# Editing a nanobody against a Vibrio AMP-binding protein

A tryptophan, large, aromatic and able to donate a hydrogen bond, is the landmark of this site. It lies on a helix near the start of the target chain, in an AMP-binding protein from Vibrio, and the binder is a 116-residue nanobody. All structures here are models, so every effect on binding is a prediction rather than a measurement.

Target sequence: MAFCVDNIAKAPWKYWAQTSPFSIALKTSTEVLNWQQLSKRIDQYTHYLNDLGVTRGDVLTLVGKNQVETLLFYLASKQLGALAALTMEQPLDKLQGKLATLYRPDPTRFIWFSQECASTFSEHDIQKLKATLLSPPVV

Starting nanobody: QVQLVESGGGLVQPRGSLRLSCAASGFTSRIILMSWYRQAPGKEREMVSTILLNGDLTNYSDSVKGRFTISRDNAKNTVYLHMNSLKPEDTAVYYCNAQRGYDNPWGQGTQVTVSS

Co-folded model of the target and the binder:
């Protein structure tokens, strides 16, 4: 039997922010975040997505190499009942095909490009994806 | 449906080593966050270690830092917990948990017992 403490399985970052707020949660080459800081950033991203109209059932596509923002968008979308689809950088036509086959399009579909691939596509290319471009909210 | 299966637990002497495995099966979307938790008898479940993304980002609770190492094999969709310098205090049922899609599945747990 899986042991279920109601809040751990749904939002472990909130549980640890309450019980071990200053323990290290995430360490990268550029930053170290404790659980309190990580949880706060996830909530900031959640508010940003909510303000853009992300709702239950929406699909967000996160393109490129994983970084802190990838995790933040992923977990924030889960809090709103949306699904973050993760994919690697690829040519525009393959990306369009993947988006068309993975999910039926929602008129409010959203896309984010990681830092390393953000300049790969022109504004014209991005418009062809028929998705709202996401930007990390200002900290 | 996604299932997580832990294995590799057992009885070990103090200062010994074990490797736990957590295999994910079912429809695969890339799992972005996997964690090991443990629960000793009469205690609350506590976080042990987390691995993010492609293994680039790891963290550990203070009680295991320096002794435990988390890693993953993305081709096998499996996460490992390498436990070294084991102490009696490490005796617990070890669970893996994933944050994926719309759910947060748990494994059934694997018992680790460190005895003199």
């Amino acid at each position: 039997m899986a042991f279920c403490v109601d809040n751990i399985a749904k939002a472990p970052w909130k549980y640890w922010a309450q019980t071990s707020p200053f323990s290290i949660a995430l360490k990268t080459s550029t930053e170290v975040l404790n659980w309190q800081q990580l949880s706060k950033r996830i909530d900031q991203y959640t508010h940003y997505l909510n303000d853009l109209g992300v709702t239950r059932g929406d699909v967000l596509t996160l393109v490129g190499k994983n970084q802190v923002e990838t995790l933040l968008f992923y977990l924030a979308s889960k809090q709103l009942g949306a699904l973050a689809a993760l994919t690697m950088e690829q040519p525009l036509d393959k990306l369009q095909g993947k988006l068309a086959t993975l999910y039926r399009p929602d008129p409010t579909r959203f896309i984010w490009f990681s830092q390393e691939c953000a300049s790969t596509f022109s504004e014209h290319d991005i418009q062809k994806l028929k998705a709202t471009l996401l930007s990390p909210p200002v900290v | 449906q996604v299932q997580l299966v832990e294995s590799g637990g057992g009885l070990v002497q103090p200062r010994g080593s074990l490797r736990l495995s957590c295999a994910a099966s079912g429809f695969t979307s890339r799992i972005i966050l996997m964690s090991w938790y443990r629960q000793a008898p009469g205690k609350e479940r506590e976080m042990v270690s987390t691995i993010l993304l492609n293994g680039d980002l790891t963290n550990y609770s203070d009680s295991v830092k320096g002794r435990f190492t988390i890693s993953r094999d993305n081709a096998k969709n499996t996460v490992y917990l390498h436990m070294n310098s084991l102490k009696p205090e490490d005796t617990a049922v070890y669970y893996c948990n994933a944050q994926r899609g719309y759910d947060n599945p748990w494994g059934q747990g694997t018992q680790v017992t460190v005895s003199s």

Numbering runs sequentially along each chain, without an antibody scheme, and every edit is to the nanobody. Its three variable loops, CDR1 to CDR3, all reach the target at the outset, while framework residues Y37, M47 and W106 rest on target I8, W16 and A9, respectively. This design is the current lead until another outranks it.

Step 1. I32W, L53N and R100V together rank far lower than the current lead. In CDR1, I32 sits against target T70, L71 and Y74, where tryptophan may be too bulky. L53 in CDR2 touches target N66, and R100 in CDR3 grazes target Y74 and K78. The variant has no reliable pose, so its contacts are unknown.

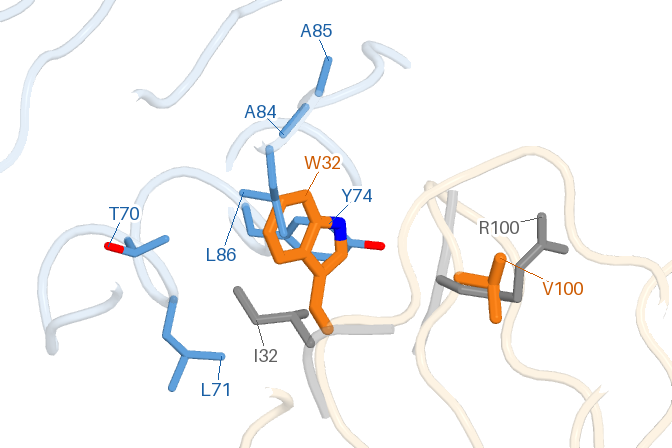
I32W and R100V near target T70, L71 and Y74, overlaid on the earlier pose, with old side chains gray, new ones orange and target residues blue. The close-ups each come from a single predicted structure, whose polar contacts are dashed; the text goes by what most predictions agree on, which may be fewer bonds.

Step 2. I32L, L52Y and N104Y are predicted to weaken binding greatly, and the model cannot place the variant confidently. L52 in CDR2 makes a hydrophobic contact with target L71, while N104 in CDR3 hydrogen-bonds to target K78 and the A9 backbone. Tyrosine could crowd either spot.

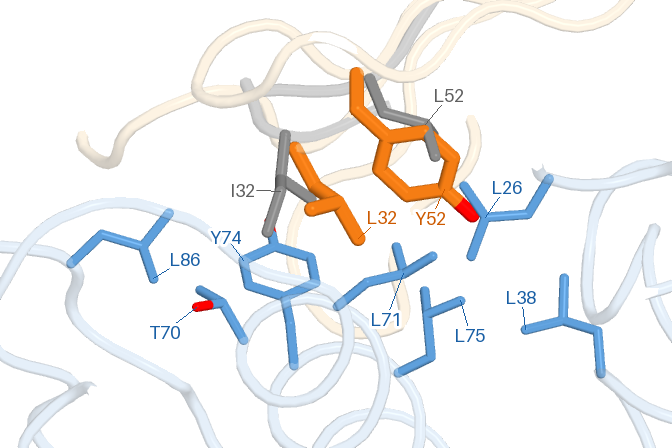
I32L and L52Y near target L71 and Y74, overlaid on the earlier pose.

Step 3. R30G, L53I and G101L are strongly disfavored by the calculation, with no dependable pose. Glycine cannot reproduce the hydrogen bond from R30 in CDR1 to target N66. G101 in CDR3 bonds through its backbone to target Y74 and K78, a close approach that leucine might obstruct.

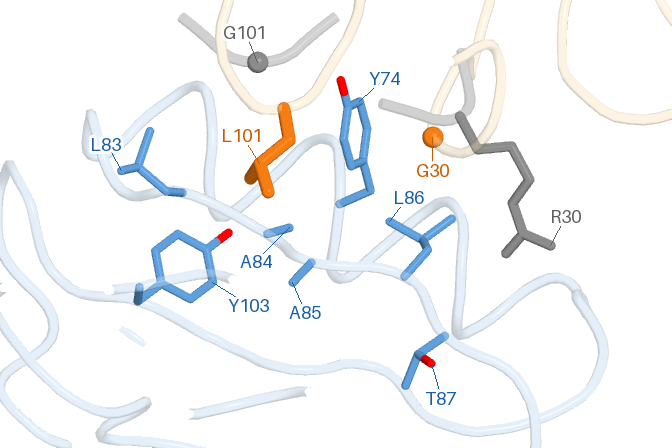
G101L and R30G near target Y74, L83 and L86.

Step 4. L57N alone is predicted to bind much worse. This CDR2 leucine lies against target L26 and K27, and the asparagine variant finds no convincing pose. A polar amide is probably a poor partner for the nonpolar side chain of target L26.

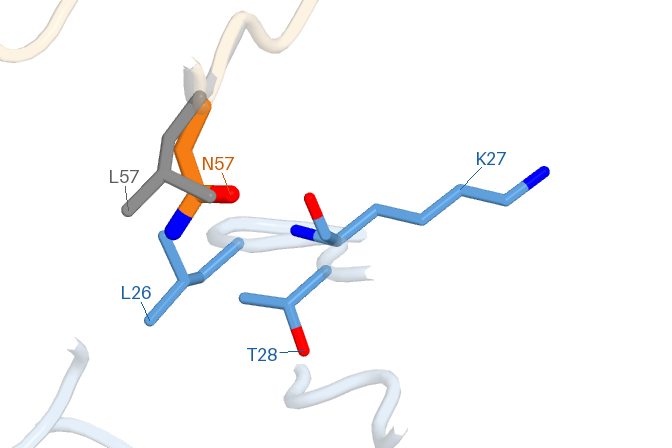
L57N beside target L26, K27 and T28, overlaid on the earlier pose.

Step 5. I32V, L57F and N104W are far inferior by the score, and their placement is uncertain. Valine shortens the side chain facing target L71, phenylalanine enlarges the one facing target L26, and tryptophan replaces the amide bonded to target K78. Any of these could be responsible.

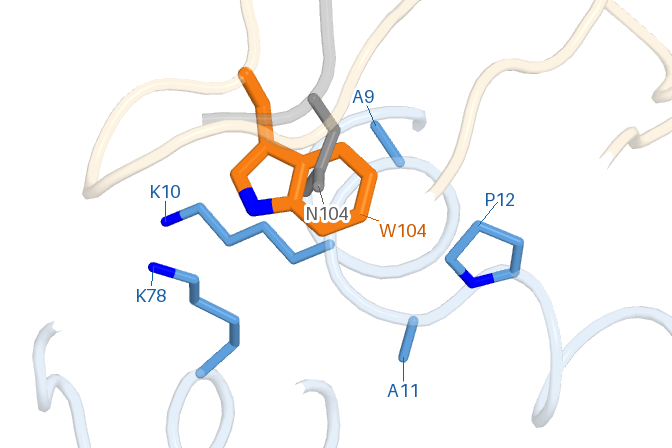
N104W near target A9, K10 and K78.

Step 6. L53S, L57P and N104A rank much lower, without a trustworthy pose. Both CDR2 leucines lose nonpolar bulk, and alanine has no side-chain group to hydrogen-bond with target A9 or K78. The three effects cannot be separated.

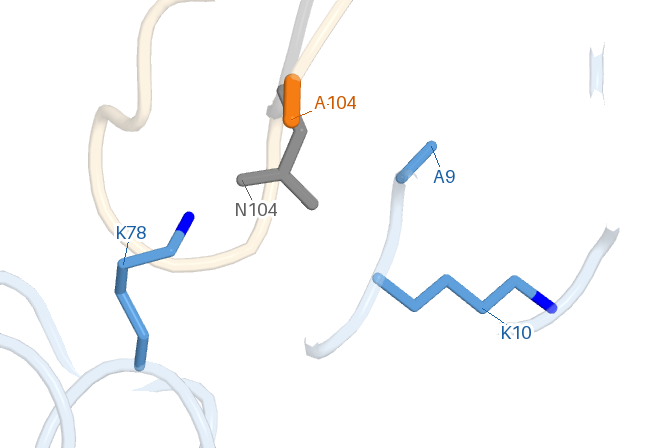
N104A near target A9, K10 and K78, overlaid on the earlier pose.

Step 7. L53N by itself is heavily disfavored by the calculation. Asparagine could in principle hydrogen-bond to target N66, which the leucine touches, but no clear pose emerges. This edit may be enough to account for step 1, leaving its companions there unjudged.

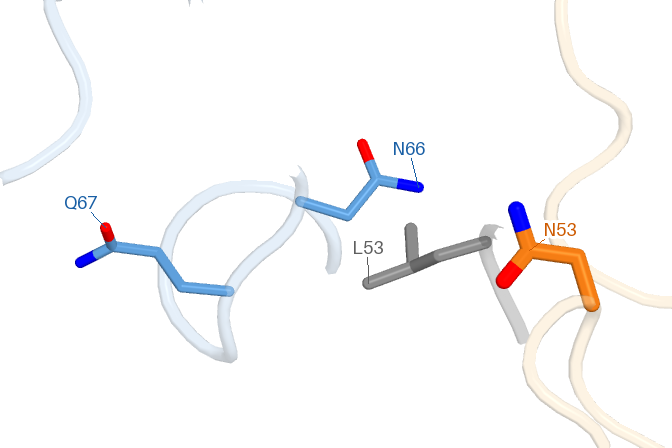
L53N beside target N66 and Q67.

Step 8. L53S, N54D and L57P are predicted to bind far worse. Besides removing the leucines that meet target N66 and L26, they put a negative charge where N54 only brushes target N66. With the pose unresolved, the charge's own effect is unknown.

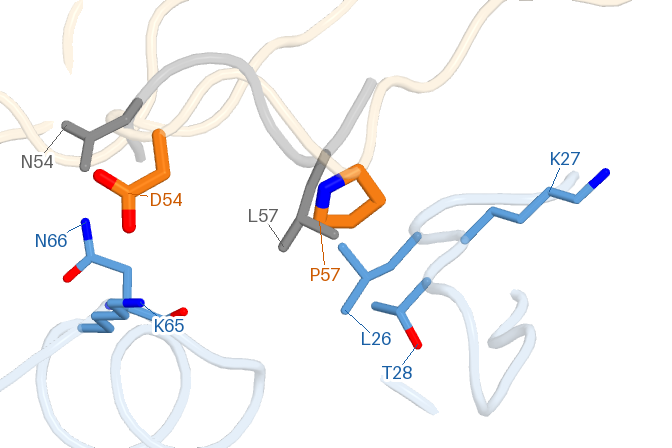
L57P and N54D near target L26, K27 and N66, overlaid on the earlier pose.

Step 9. L53G alone ranks far lower and yields no settled pose. Glycine removes the side chain next to target N66 and also frees the backbone, so the cost may lie in the shape of CDR2 as much as in the contact.

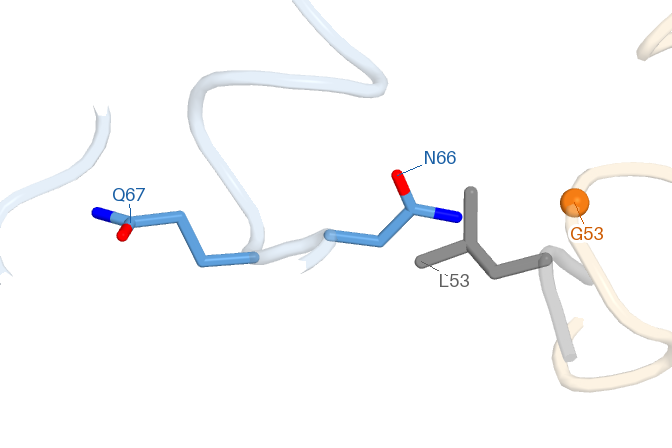
L53G beside target N66 and Q67.

Step 10. L57P alone is predicted to weaken binding sharply, again with no reliable placement. Proline constrains the backbone and lacks leucine's reach toward target L26 and K27. Together with step 4, this suggests that the position needs a projecting nonpolar side chain.

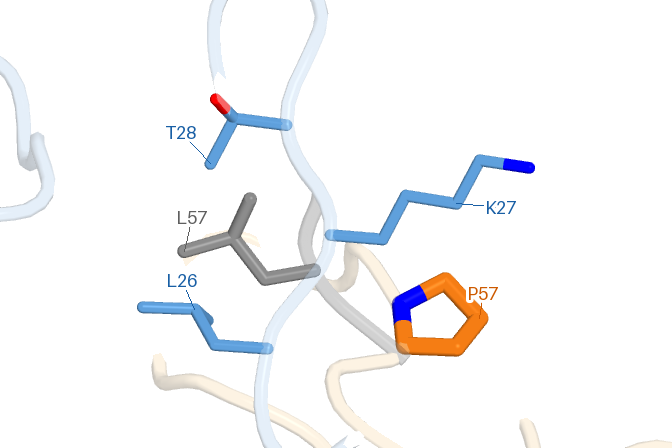
L57P beside target L26, K27 and T28, overlaid on the earlier pose.

Step 11. L33S, L52G and N54G are much inferior by the score. L33 in CDR1 and N54 only skim target L75 and N66, respectively, whereas L52 rests on target L71. The variant cannot be placed with confidence, perhaps because it gives up hydrophobic surface and loosens CDR2.

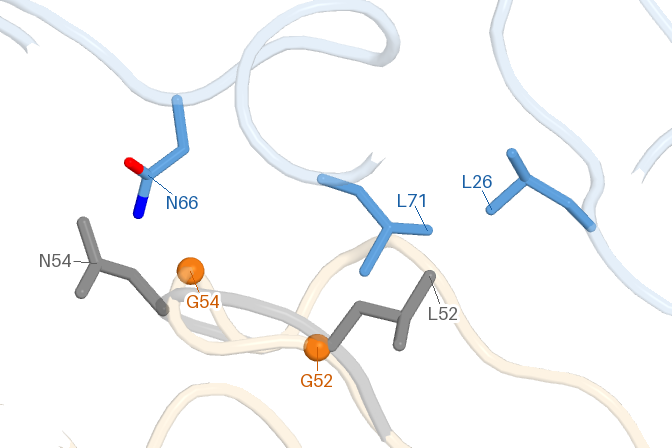
L52G and N54G near target L26, N66 and L71, overlaid on the earlier pose.

Step 12. R30Y, N54G and N59Y rank far below the current lead. Tyrosine replaces both the arginine that contacts target N66 and L86 and a CDR2 asparagine at the edge of target I24, A25 and W35. No credible pose shows whether either ring fits.

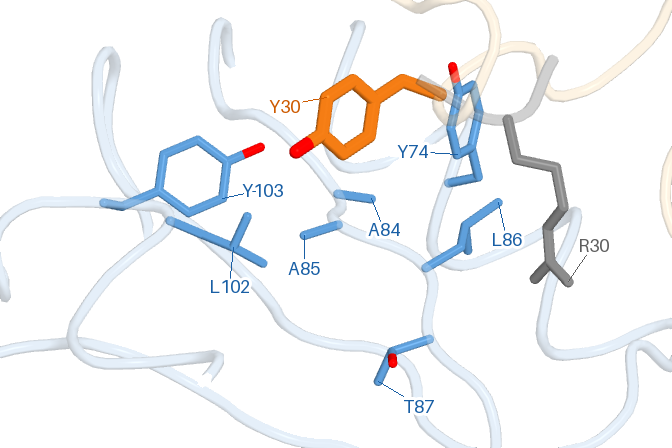
R30Y near target Y74, L86 and Y103, overlaid on the earlier pose.

Step 13. L33D, N59D and D103G are predicted to bind much worse, and the pose is undetermined. The new aspartates bring charge near target L75 and W35, which may be costly beside such nonpolar groups. D103 in CDR3 bonds to target K78 through its backbone, which glycine could make more mobile.

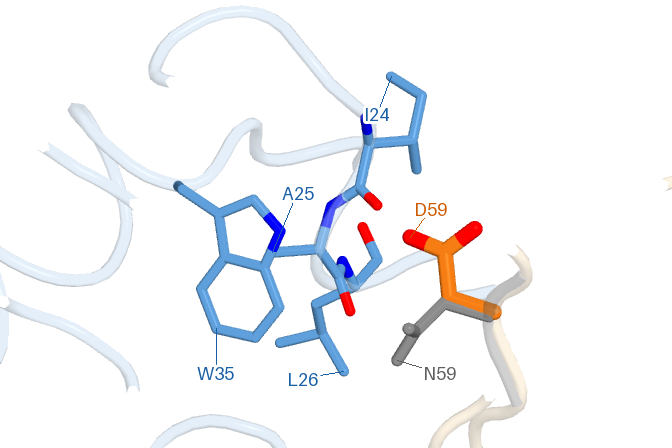
N59D near target I24, A25 and W35, overlaid on the earlier pose.

Step 14. N59D, Y102L and N104Q rank lower, though by less than the preceding variants. Leucine removes the CDR3 ring lying on target G81, A82 and L83, and glutamine lengthens the amide that reaches target A9 and K78. There is no firm pose to explain the drop, and the starting design remains the current lead.

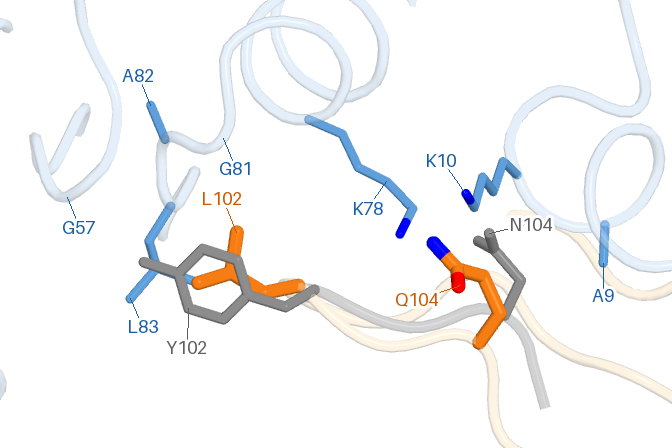
Y102L and N104Q near target A9, K78 and L83.

Step 15. L53T alone is predicted to strengthen binding and is carried into the current lead. Threonine gives up the contact with target N66 and makes no steady replacement. Elsewhere, Y37 gains target V5 and L57 gains target I24, while N104 stops packing against target A9. Losing the N66 contact therefore seems insufficient to explain steps 7 and 9. Threonine may support a loop shape that asparagine and glycine do not, although the contacts cannot establish this.

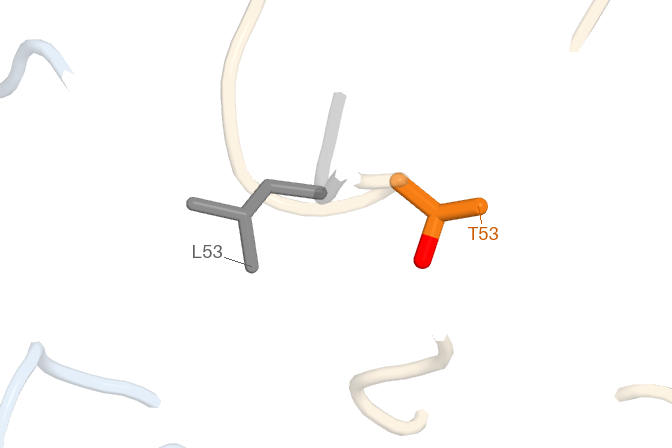
L53T, with the old binder overlaid on the new pose and no target residue close enough to draw.

Step 16. I31P, N54Q and Q99T are strongly disfavored by the calculation and give no dependable pose. In the current lead, I31 in CDR1 has no steady contact and N54 grazes target L26. Q99 in CDR3 is well engaged, hydrogen-bonding to the target A9 backbone, touching target P12 and K78, and bonding through its own backbone to target Y74.

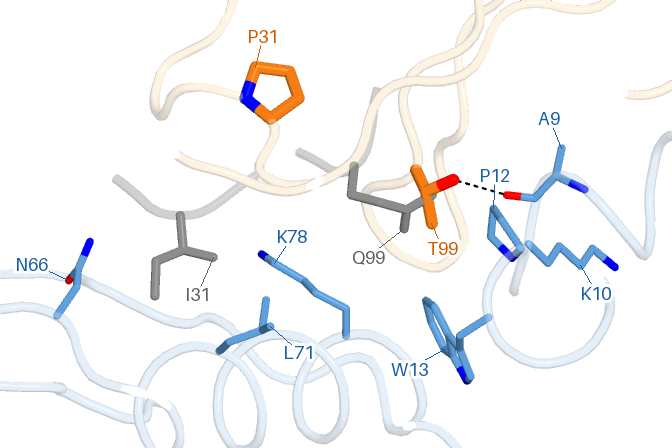
Q99T and I31P, with target A9, P12, N66 and K78.

Step 17. I31P, G55F and Q99T rank higher, and all three enter the current lead. In CDR2, G55 hardly reaches target L26, but F55 lies against target L26, N66 and L71, plausibly covering nonpolar surface. T99 keeps the bond to the target A9 backbone and touches target K10 and P12, while P31 makes no steady contact. N104 gains target K10, L52 leaves target L26 and W35, and L57 leaves target I24. Since step 16 shares I31P and Q99T, the difference comes from adding G55F, omitting N54Q, or both.

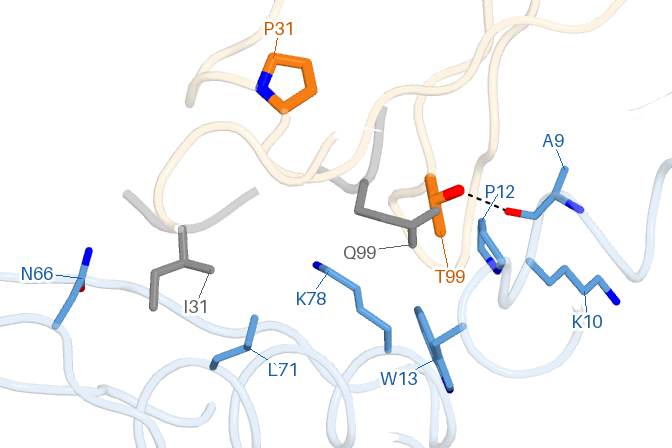
Q99T and I31P, with target A9, K10, P12 and L71.

Step 18. T28W, R30S and I32T, all in CDR1, are superior by the score and are kept. Position 28 has no steady contact before or after. R30 has none by this stage, and S30 just reaches target L86. T32 only brushes target Y74, whereas I32 rested on target Y74 and L86. P31 now covers both and forms a backbone hydrogen bond to target Y74, so the smaller neighbors may let it settle closer. Y102 gains a backbone bond to target R56, and N104 loses target K10. No single edit can be credited.

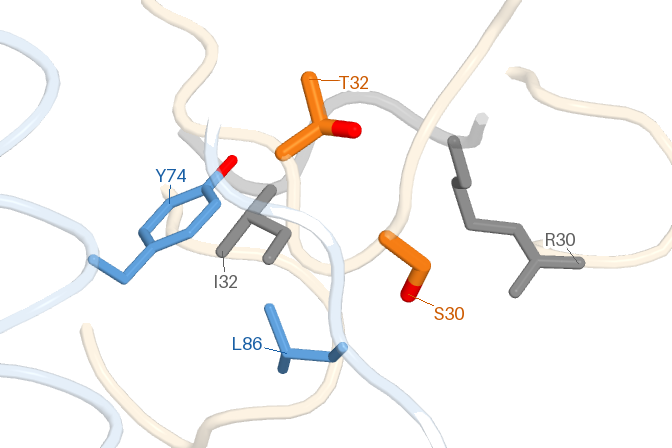
I32T and R30S beside target Y74 and L86.

The best design overall comes from step 18 and carries T28W, R30S, I31P, I32T, L53T, G55F and Q99T. It is predicted to bind far better than the start, with moderate confidence in the modeled interface.

Final nanobody: QVQLVESGGGLVQPRGSLRLSCAASGFWSSPTLMSWYRQAPGKEREMVSTILTNFDLTNYSDSVKGRFTISRDNAKNTVYLHMNSLKPEDTAVYYCNATRGYDNPWGQGTQVTVSS

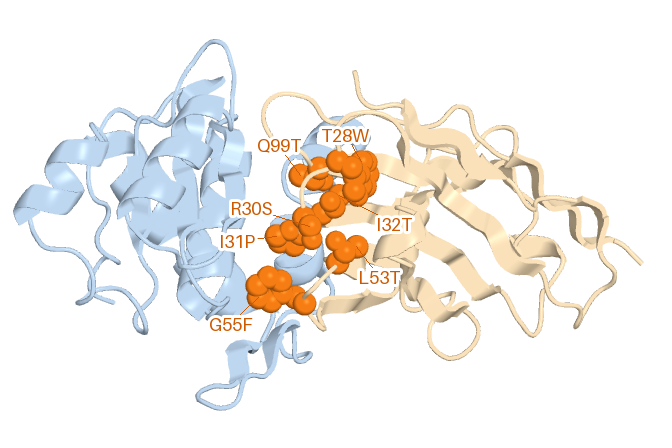
The final complex, with the target pale blue, the binder pale orange and side chains that differ from the start as orange spheres.

For this target, the predictions favor broad nonpolar coverage with a few well-placed hydrogen bonds. In CDR2, they favor leucine at 57, now against target W35 and L71, and threonine at 53, seemingly for an indirect reason. The aromatic F55 covers target N66 and L71, while the small polar T50 and N59 meet target W16, with T50 hydrogen-bonding to it.

In CDR1, the favored arrangement places P31 on target Y74 and L86 between small polar neighbors, with F27 on target Y103 and L33 on target P12 and W13. In CDR3, T99 bonds to the target A9 backbone, the R100 backbone bonds to target K78, and the aromatic Y102 lies on target R56 and L83. Framework residues Y37, R45, M47 and W106, never edited, cover the helical stretch from target V5 to W16.

The clearest things to avoid, by these predictions, are asparagine or proline at binder position 57 and asparagine or glycine at 53, each disfavored alone in the starting design. Added aspartates and bulky rings at binder positions 32, 52 or 104 also merit caution, but they appear only alongside other edits.